Designing a minibinder against a bacterial ferredoxin

A phenylalanine near the end of the target chain stood out at this site, ringed by side chains from two binder helices and a loop. The target was a bacterial ferredoxin, and the binder was a helical minibinder of 71 residues. All structures and binding effects were computed estimates, and none was tested by experiment.

Target sequence: MAYVITDLCTLCGACVEVCSVECIAEGDEQYYINPEKCIDCGSCYEECSSEAIFSEQDLPADKHGFLYENTNFFLKLLFLRHE

Starting binder: PSEQELFKRMLAKQMEEMERFKAAGISTEEEARAFVDRAVDRVAEEMGGLTEEMIDMMRRMWPRVFAMHLQ

Structure prediction before any mutation:
């Protein structure tokens, strides 16, 4: 399982600093967690002051699409670096 | 086509395969993984232009988002 960052993110950056596996990247409108690298430690969830980060199990139904957006952000990075 | 265009095409195919996934009534992770592996192969053949790295990443990451729709 992994954690997911949603559109409640305020771009504060605290999650990046506490992620021990460095699986969090900044996008234009929010940070994103790479679910393949995430080790389910929860540190980012605990540090997020805007409460934007959820475990997959606790992700609200109206925010399920953010697992999709977090995942596809990293696919996008791979596509754009492959020139 | 540009890399952004290639990514947009991949996303469109992902959505198409997601609709097929939902319609198939798949209920186990084993079935989901098998569907996704075939879906990735279909998309790679239909689009062309995907590298092995792109295909491998799709194969590794797509199962997570498809599993959201397990019946």
């Amino acid at each position: 399982m992994a954690y997911v960052i949603t559109d409640l993110c305020t771009l504060c950056g605290a999650c990046v600093e506490v992620c021990s596996v460095e699986c969090i990247a900044e996008g234009d409108e929010q940070y994103y967690i790479n679910p393949e690298k995430c080790i389910d430690c929860g540190s980012c969830y605990e540090e997020c002051s805007s409460e934007a980060i959820f475990s997959e199990q606790d992700l609200p139904a109206d925010k399920h699409g953010f697992l999709y957006e977090n995942t596809n952000f990293f696919l996008k990075l791979l596509f754009l670096r492959h020139e | 086509p540009s890399e952004q265009e290639l990514f947009k095409r991949m996303l469109a195919k992902q959505m198409e395969e997601m609709e097929r996934f939902k319609a198939a009534g798949i209920s186990t992770e084993e079935e989901a993984r098998a569907f996704v592996d075939r879906a990735v192969d279909r998309v790679a053949e239909e689009m062309g232009g995907l590298t092995e790295e792109m295909i491998d990443m799709m194969r590794r990451m797509w199962p997570r988002v498809f599993a959201m729709h397990l019946q």

That phenylalanine, F79, lay along a target helix with L67, Y68, T71, N72 and L75. The binder rested its first and third helices against this stretch, and the third also reached a target loop carrying P35 and E36. Each candidate was made from, and compared with, the best design so far, the incumbent.

1. The L11W/R64H variant's predicted grip on the target was tighter than before. In helix 1, leucine had touched only target N72, whereas tryptophan spread across Y68, E69 and N72. In helix 3, histidine lay against target P35 and E36, giving up arginine's salt bridge to E56 and hydrogen bond to the P35 backbone. The broad indole ring may have outweighed those losses, though the pair alone could not establish that. Both swaps were kept.

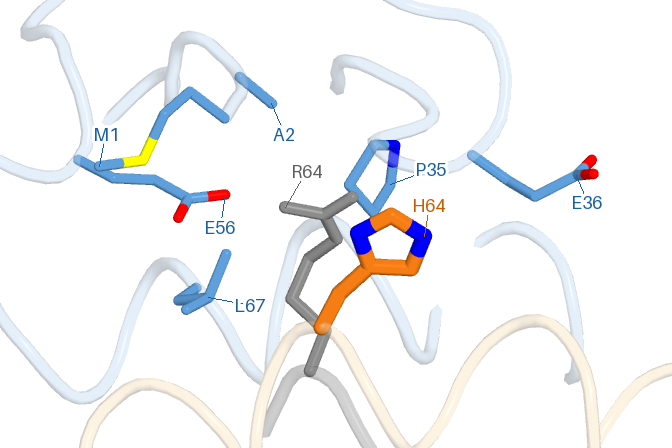
Binder swap R64H is shown near target P35, E36 and E56, with the old side chain gray, the new one orange and target residues blue. Only one of the repeated predictions is pictured each time, with dashes for its possible hydrogen bonds; some don't hold up in repeat predictions, and the text doesn't count them.

2. If Q4E/L6R was applied to the binder, binding was expected to go up. Position 4 in helix 1 stayed peripheral, now grazing target K76 as well as L80. Arginine at 6 leaned on target F79 as leucine had, something its long hydrocarbon stem allows. These similar contacts did not explain the gain. The candidate became the incumbent.

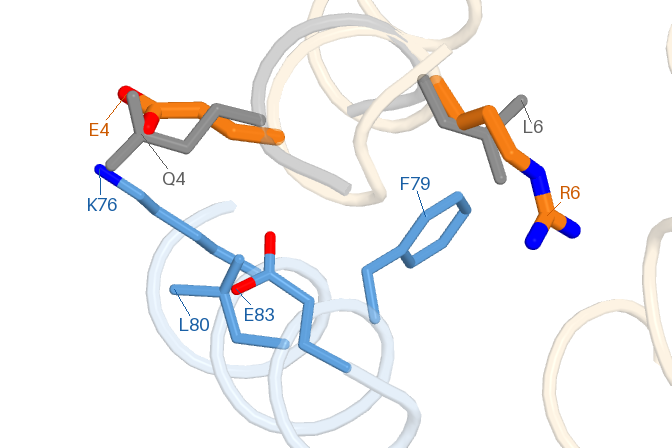
Binder swaps Q4E and L6R are shown with target K76, F79, L80 and E83.

3. For the M61Y/M68L variant, the modelled interface bound worse. Tyrosine in helix 3 made a hydrogen bond to target N34 and reached L78, but lost methionine's contacts with P35 and L75. Farther along, leucine kept target H64 and L67 but let go of Y68. Either loss of nonpolar packing could have mattered, and the incumbent stayed.

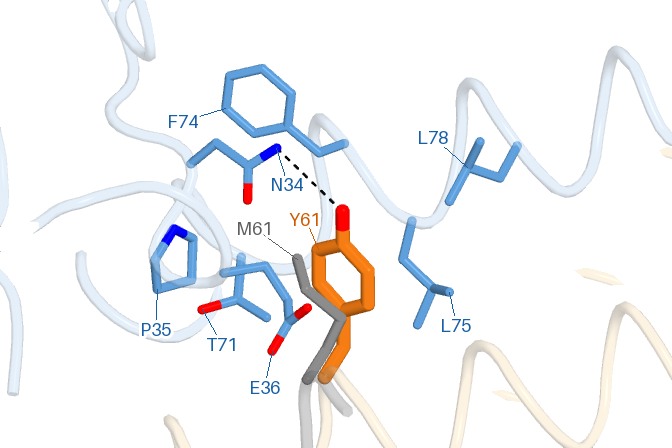
Binder swap M61Y is shown with target N34, P35, T71 and L75.

4. The E3G variant's computed grip was far tighter than before. Glutamate at the start of helix 1 had pressed against target L80, H82 and E83. Glycine only brushed that region, and binder R6 gained a hydrogen bond to the backbone of target H82. Removing bulk and negative charge beside the target's acidic end plausibly let the chains settle together. The swap was carried forward.

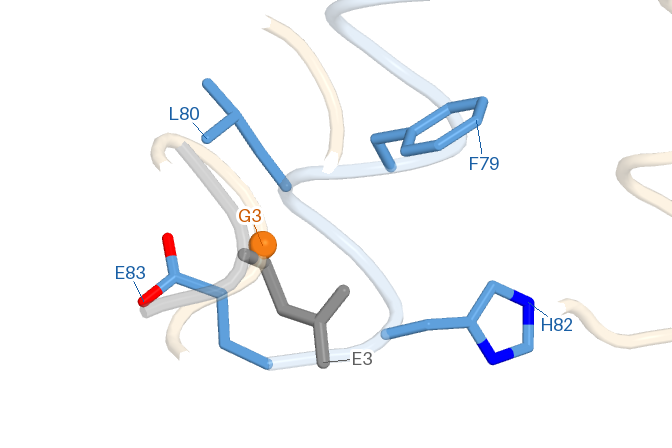
Binder swap E3G is shown with target F79, L80, H82 and E83.

5. With R60Y applied, binding was predicted to go down. Arginine in helix 3 had formed a salt bridge with target E36, and tyrosine could touch that glutamate but offered no opposite charge. The lost pairing was a likely cost, even though binder H64 picked up a hydrogen bond to target E56. Binder W11 also slipped off target Y68 and E69. Arginine stayed.

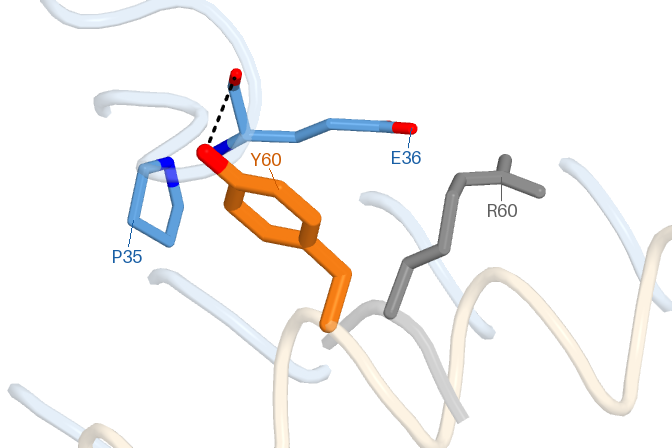
Binder swap R60Y is shown beside target P35 and E36.

6. For W11V/M68E, the interface was predicted to bind far worse. Valine scarcely reached target N72 and left Y68 and E69 behind. Glutamate kept only target L67 of methionine's partners H64, L67 and Y68, placing a charge against a nonpolar side chain. The salt bridge from binder E53 to target R81 also disappeared. Both swaps were plausible culprits, and neither was kept.

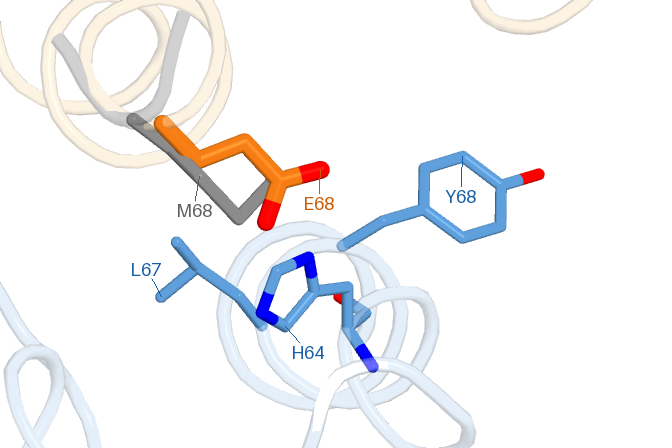
Binder swap M68E is shown with target H64, L67 and Y68.

7. The W11L/H64R variant's modelled grip was looser than the incumbent's. This pair restored two starting residues. Arginine regained its hydrogen bond to the backbone of target P35, while leucine shrank the footprint of position 11 to target N72. The recovered bond apparently could not make up for the lost packing, in agreement with the first candidate. The incumbent held.

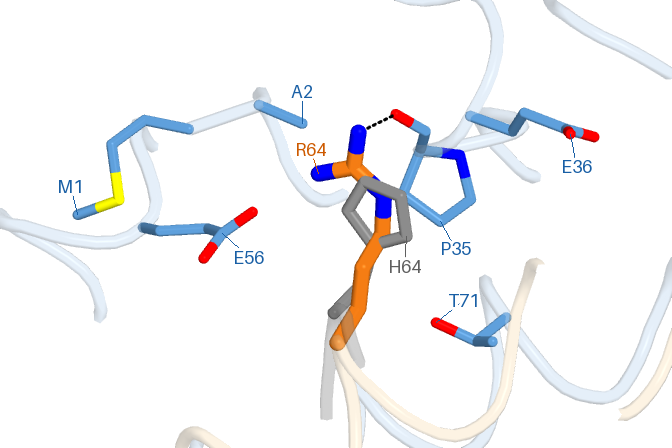
Binder swap H64R is shown with target P35, E36 and E56.

8. If Q14N was applied, binding was expected to fall sharply. Glutamine in helix 1 had formed a hydrogen bond with target N72, while asparagine made no lasting target contact. Nearby, binder W11 lost target E69 and binder M15 lost target Y68. Asparagine carries the same amide on a chain one carbon shorter, so reach was the likely problem. Glutamine was retained.

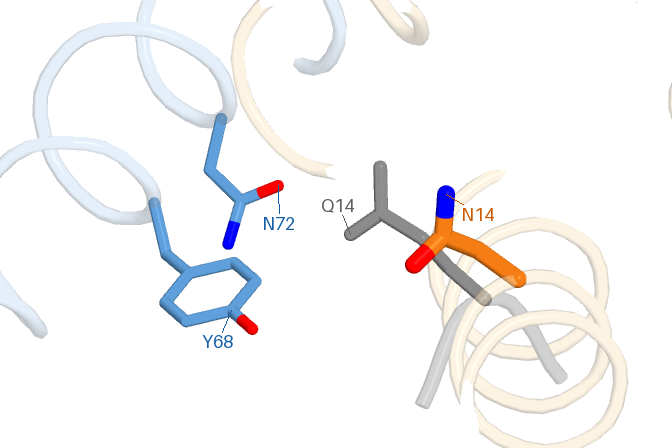
Binder swap Q14N is shown with target Y68 and N72.

9. For G3D/E53N, the computed interface bound far worse. Aspartate contacted target L80 and hydrogen-bonded to H82, but binder R6 lost its own bond to the H82 backbone. In helix 3, asparagine traded glutamate's contacts with target L78, R81 and H82, including the salt bridge, for a hydrogen bond to the E83 backbone. Returning an acid to position 3 or removing one from 53 could each have hurt. The pair was dropped.

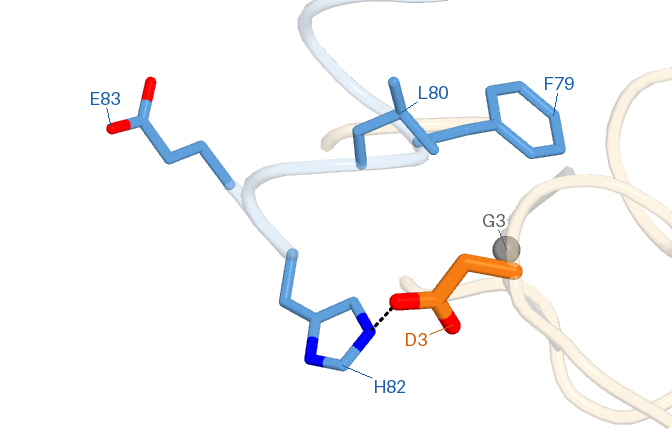
Binder swap G3D is shown with target F79, L80, H82 and E83.

10. The G3I/W11L variant's predicted grip was much looser. Isoleucine packed against target F79, L80 and E83, which glycine had only skimmed, and the bond from binder R6 to target H82 vanished again. Leucine gave up target Y68 and E69. Even uncharged bulk at position 3 seemed to disturb R6, although its cost could not be separated from that of losing tryptophan. The incumbent remained.

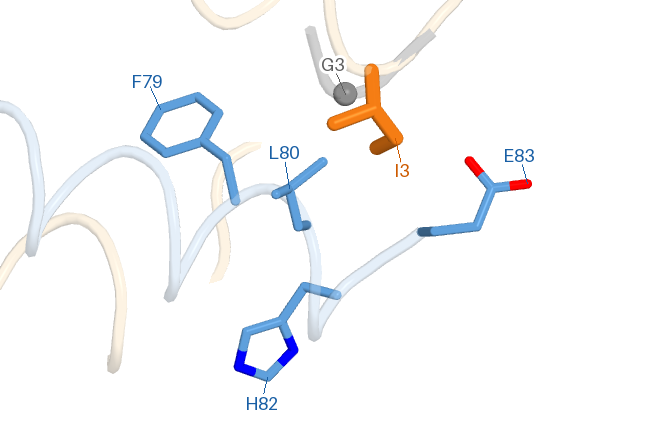
Binder swap G3I is shown with target F79, L80, H82 and E83.

11. With T51S/M57F applied, computed binding went down steeply. Serine, in the loop before helix 3, touched target H82 more fully than threonine had. Phenylalanine in the helix kept target L75 and L78 but exchanged F74 for E36 and T71. Binder R6 switched from its bond with target H82 to a salt bridge with E83, and binder F7 lost target N72. A rigid ring may have shifted the fit, but the cause was not isolated. Both swaps were discarded.

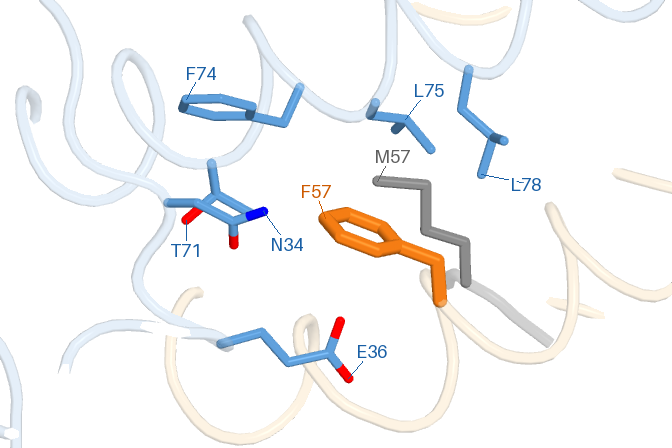
Binder swap M57F is shown with target E36, T71, F74, L75 and L78.

12. For F7I/E53N, the interface was expected to bind far worse. The binder could not be placed reliably on the target, so there were no new contacts to interpret. In the incumbent, F7 in helix 1 had spanned target N72, L75, K76 and F79, while binder E53 paired with target R81. Weakening an anchor on each helix may have been too much. The candidate was set aside.

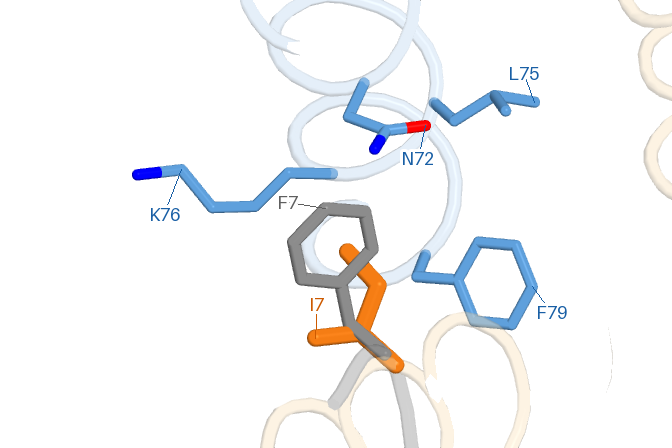
Binder swap F7I is shown with target N72, L75, K76 and F79.

13. The W11T variant's modelled grip was looser than before. Threonine only grazed target N72, where tryptophan had covered Y68, E69 and N72. This lone swap tested position 11 directly and suggested that the surface covered by the large ring mattered. Tryptophan stayed.

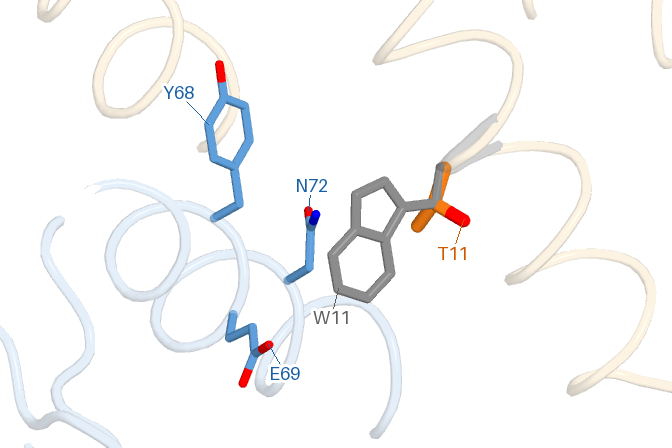
Binder swap W11T is shown with target Y68, E69 and N72.

14. If W11Y was applied, binding was predicted to go down. Tyrosine rested on target N72 but missed Y68 and E69. An aromatic ring alone seemed insufficient, probably because this patch suited the wider, fused rings of tryptophan. The incumbent was unchanged.

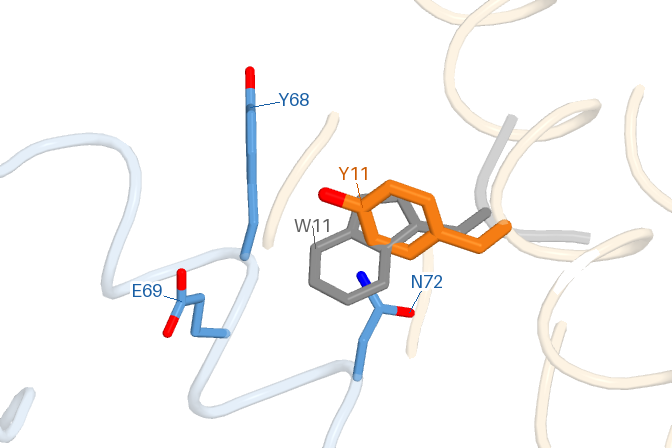
Binder swap W11Y is shown with target Y68, E69 and N72.

15. For M61L, the modelled interface bound better. Leucine kept methionine's contacts with target T71 and L75 while releasing loop residues P35 and E36, and binder M58 now also reached target L75. A compact, less flexible side chain that favors helices may have seated helix 3 more neatly than methionine or the bulky tyrosine tried earlier. This candidate became the incumbent.

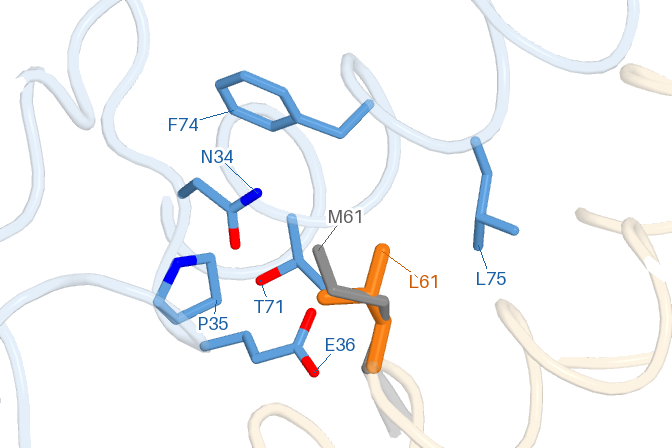
Binder swap M61L is shown with target P35, E36, T71 and L75.

16. With M10L/E53A applied, binding was expected to drop greatly. Leucine in helix 1 touched target L75 and F79, just as methionine had. Alanine lost the salt bridge to target R81 and hardly reached L78. Elsewhere, binder R6 lost its bond to target H82, and binder L61 came off target L75. The missing salt bridge was an obvious suspect, but leucine's branched shape could also have contributed. Neither swap was kept.

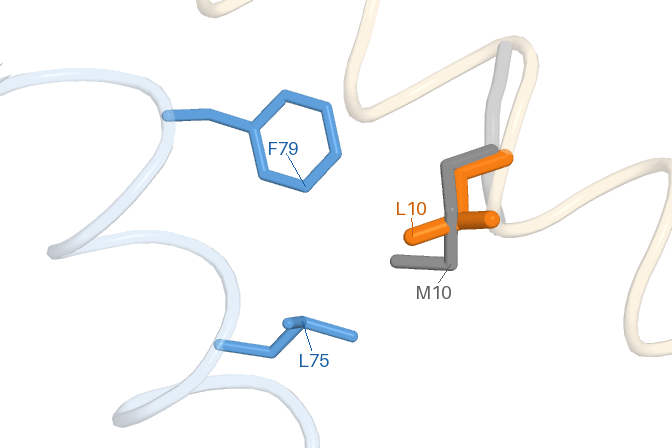
Binder swap M10L is shown with target L75 and F79.

17. For F7Y/L61I, the predicted interface bound far worse. Tyrosine retained phenylalanine's partners and added a hydrogen bond to the backbone of target N72, while isoleucine added target P35 to T71 and L75. However, binder W11 lost target Y68, and binder H64 lost target E36. The contacts did not readily explain so large a drop. Burying a hydroxyl, or placing a beta-branched residue in a helix, might have been costly. The incumbent stood.

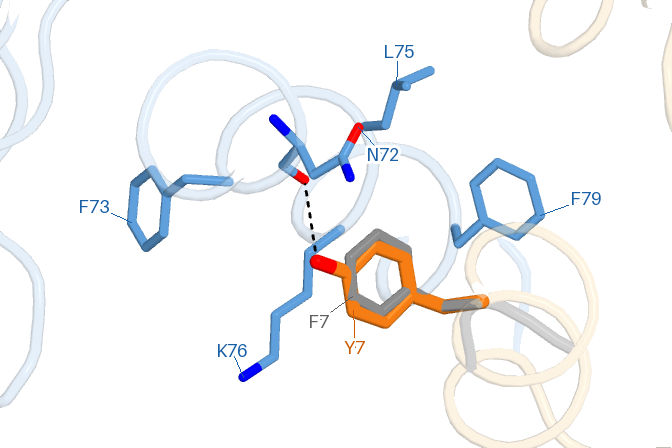
Binder swap F7Y is shown with target N72, L75, K76 and F79.

18. The W11Q variant's computed grip was far looser than before. Glutamine reached target Y68 but lost E69 and N72, and binder M58 drew away from target L75. A slender, flexible polar chain was apparently a poor substitute for a broad ring, and the swap was rejected.

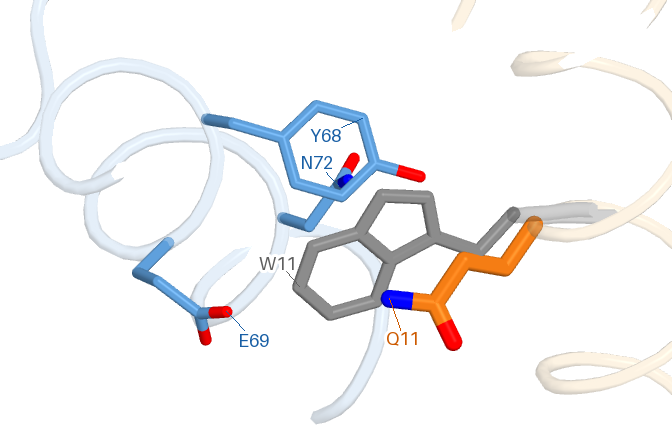
Binder swap W11Q is shown with target Y68, E69 and N72.

The best design overall was candidate 15, carrying E3G/Q4E/L6R/L11W/M61L/R64H. It was predicted to bind far better than the starting binder, and its interface was modelled with confidence.

Final binder: PSGEERFKRMWAKQMEEMERFKAAGISTEEEARAFVDRAVDRVAEEMGGLTEEMIDMMRRLWPHVFAMHLQ

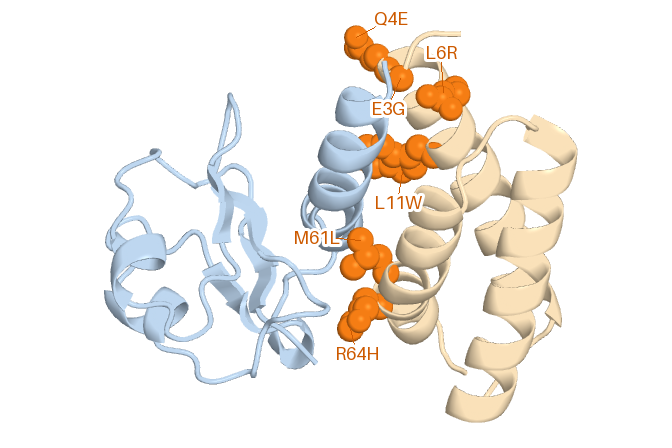
The whole final complex is shown with the target pale blue, the binder pale orange and side chains that differ from the start as orange spheres.

The predictions favored a largely nonpolar face against the target helix. Binder F7, M10, L50, M54, M57 and M58 together covered target L75, L78 and F79, while binder M15, M18, V65 and M68 gathered around target L67 and Y68, although none of these was swapped alone. Single swaps gave the firmest lessons. They favored tryptophan at binder position 11 to span target Y68, E69 and N72, glutamine at 14 to reach target N72, leucine at 61 against target T71 and L75, and arginine at 60 to pair with target E36. They also favored glycine at 3, which seemed to leave room for binder R6 to bond to the backbone of target H82. Glutamate at 53, facing target R81, was supported only by paired swaps.

The predictions argued against shrinking binder position 11, shortening 14, removing the charge at 60 or placing an acid at 3. Less certainly, they disfavored bulk at 3, a neutral residue at 53, aromatic rings at 57 and 61, an acid at 68 and replacements for F7. Added hydrogen bonds were no guarantee of better predicted binding, and the favored side chains appeared to be those that fitted their own patch while letting their neighbors stay seated.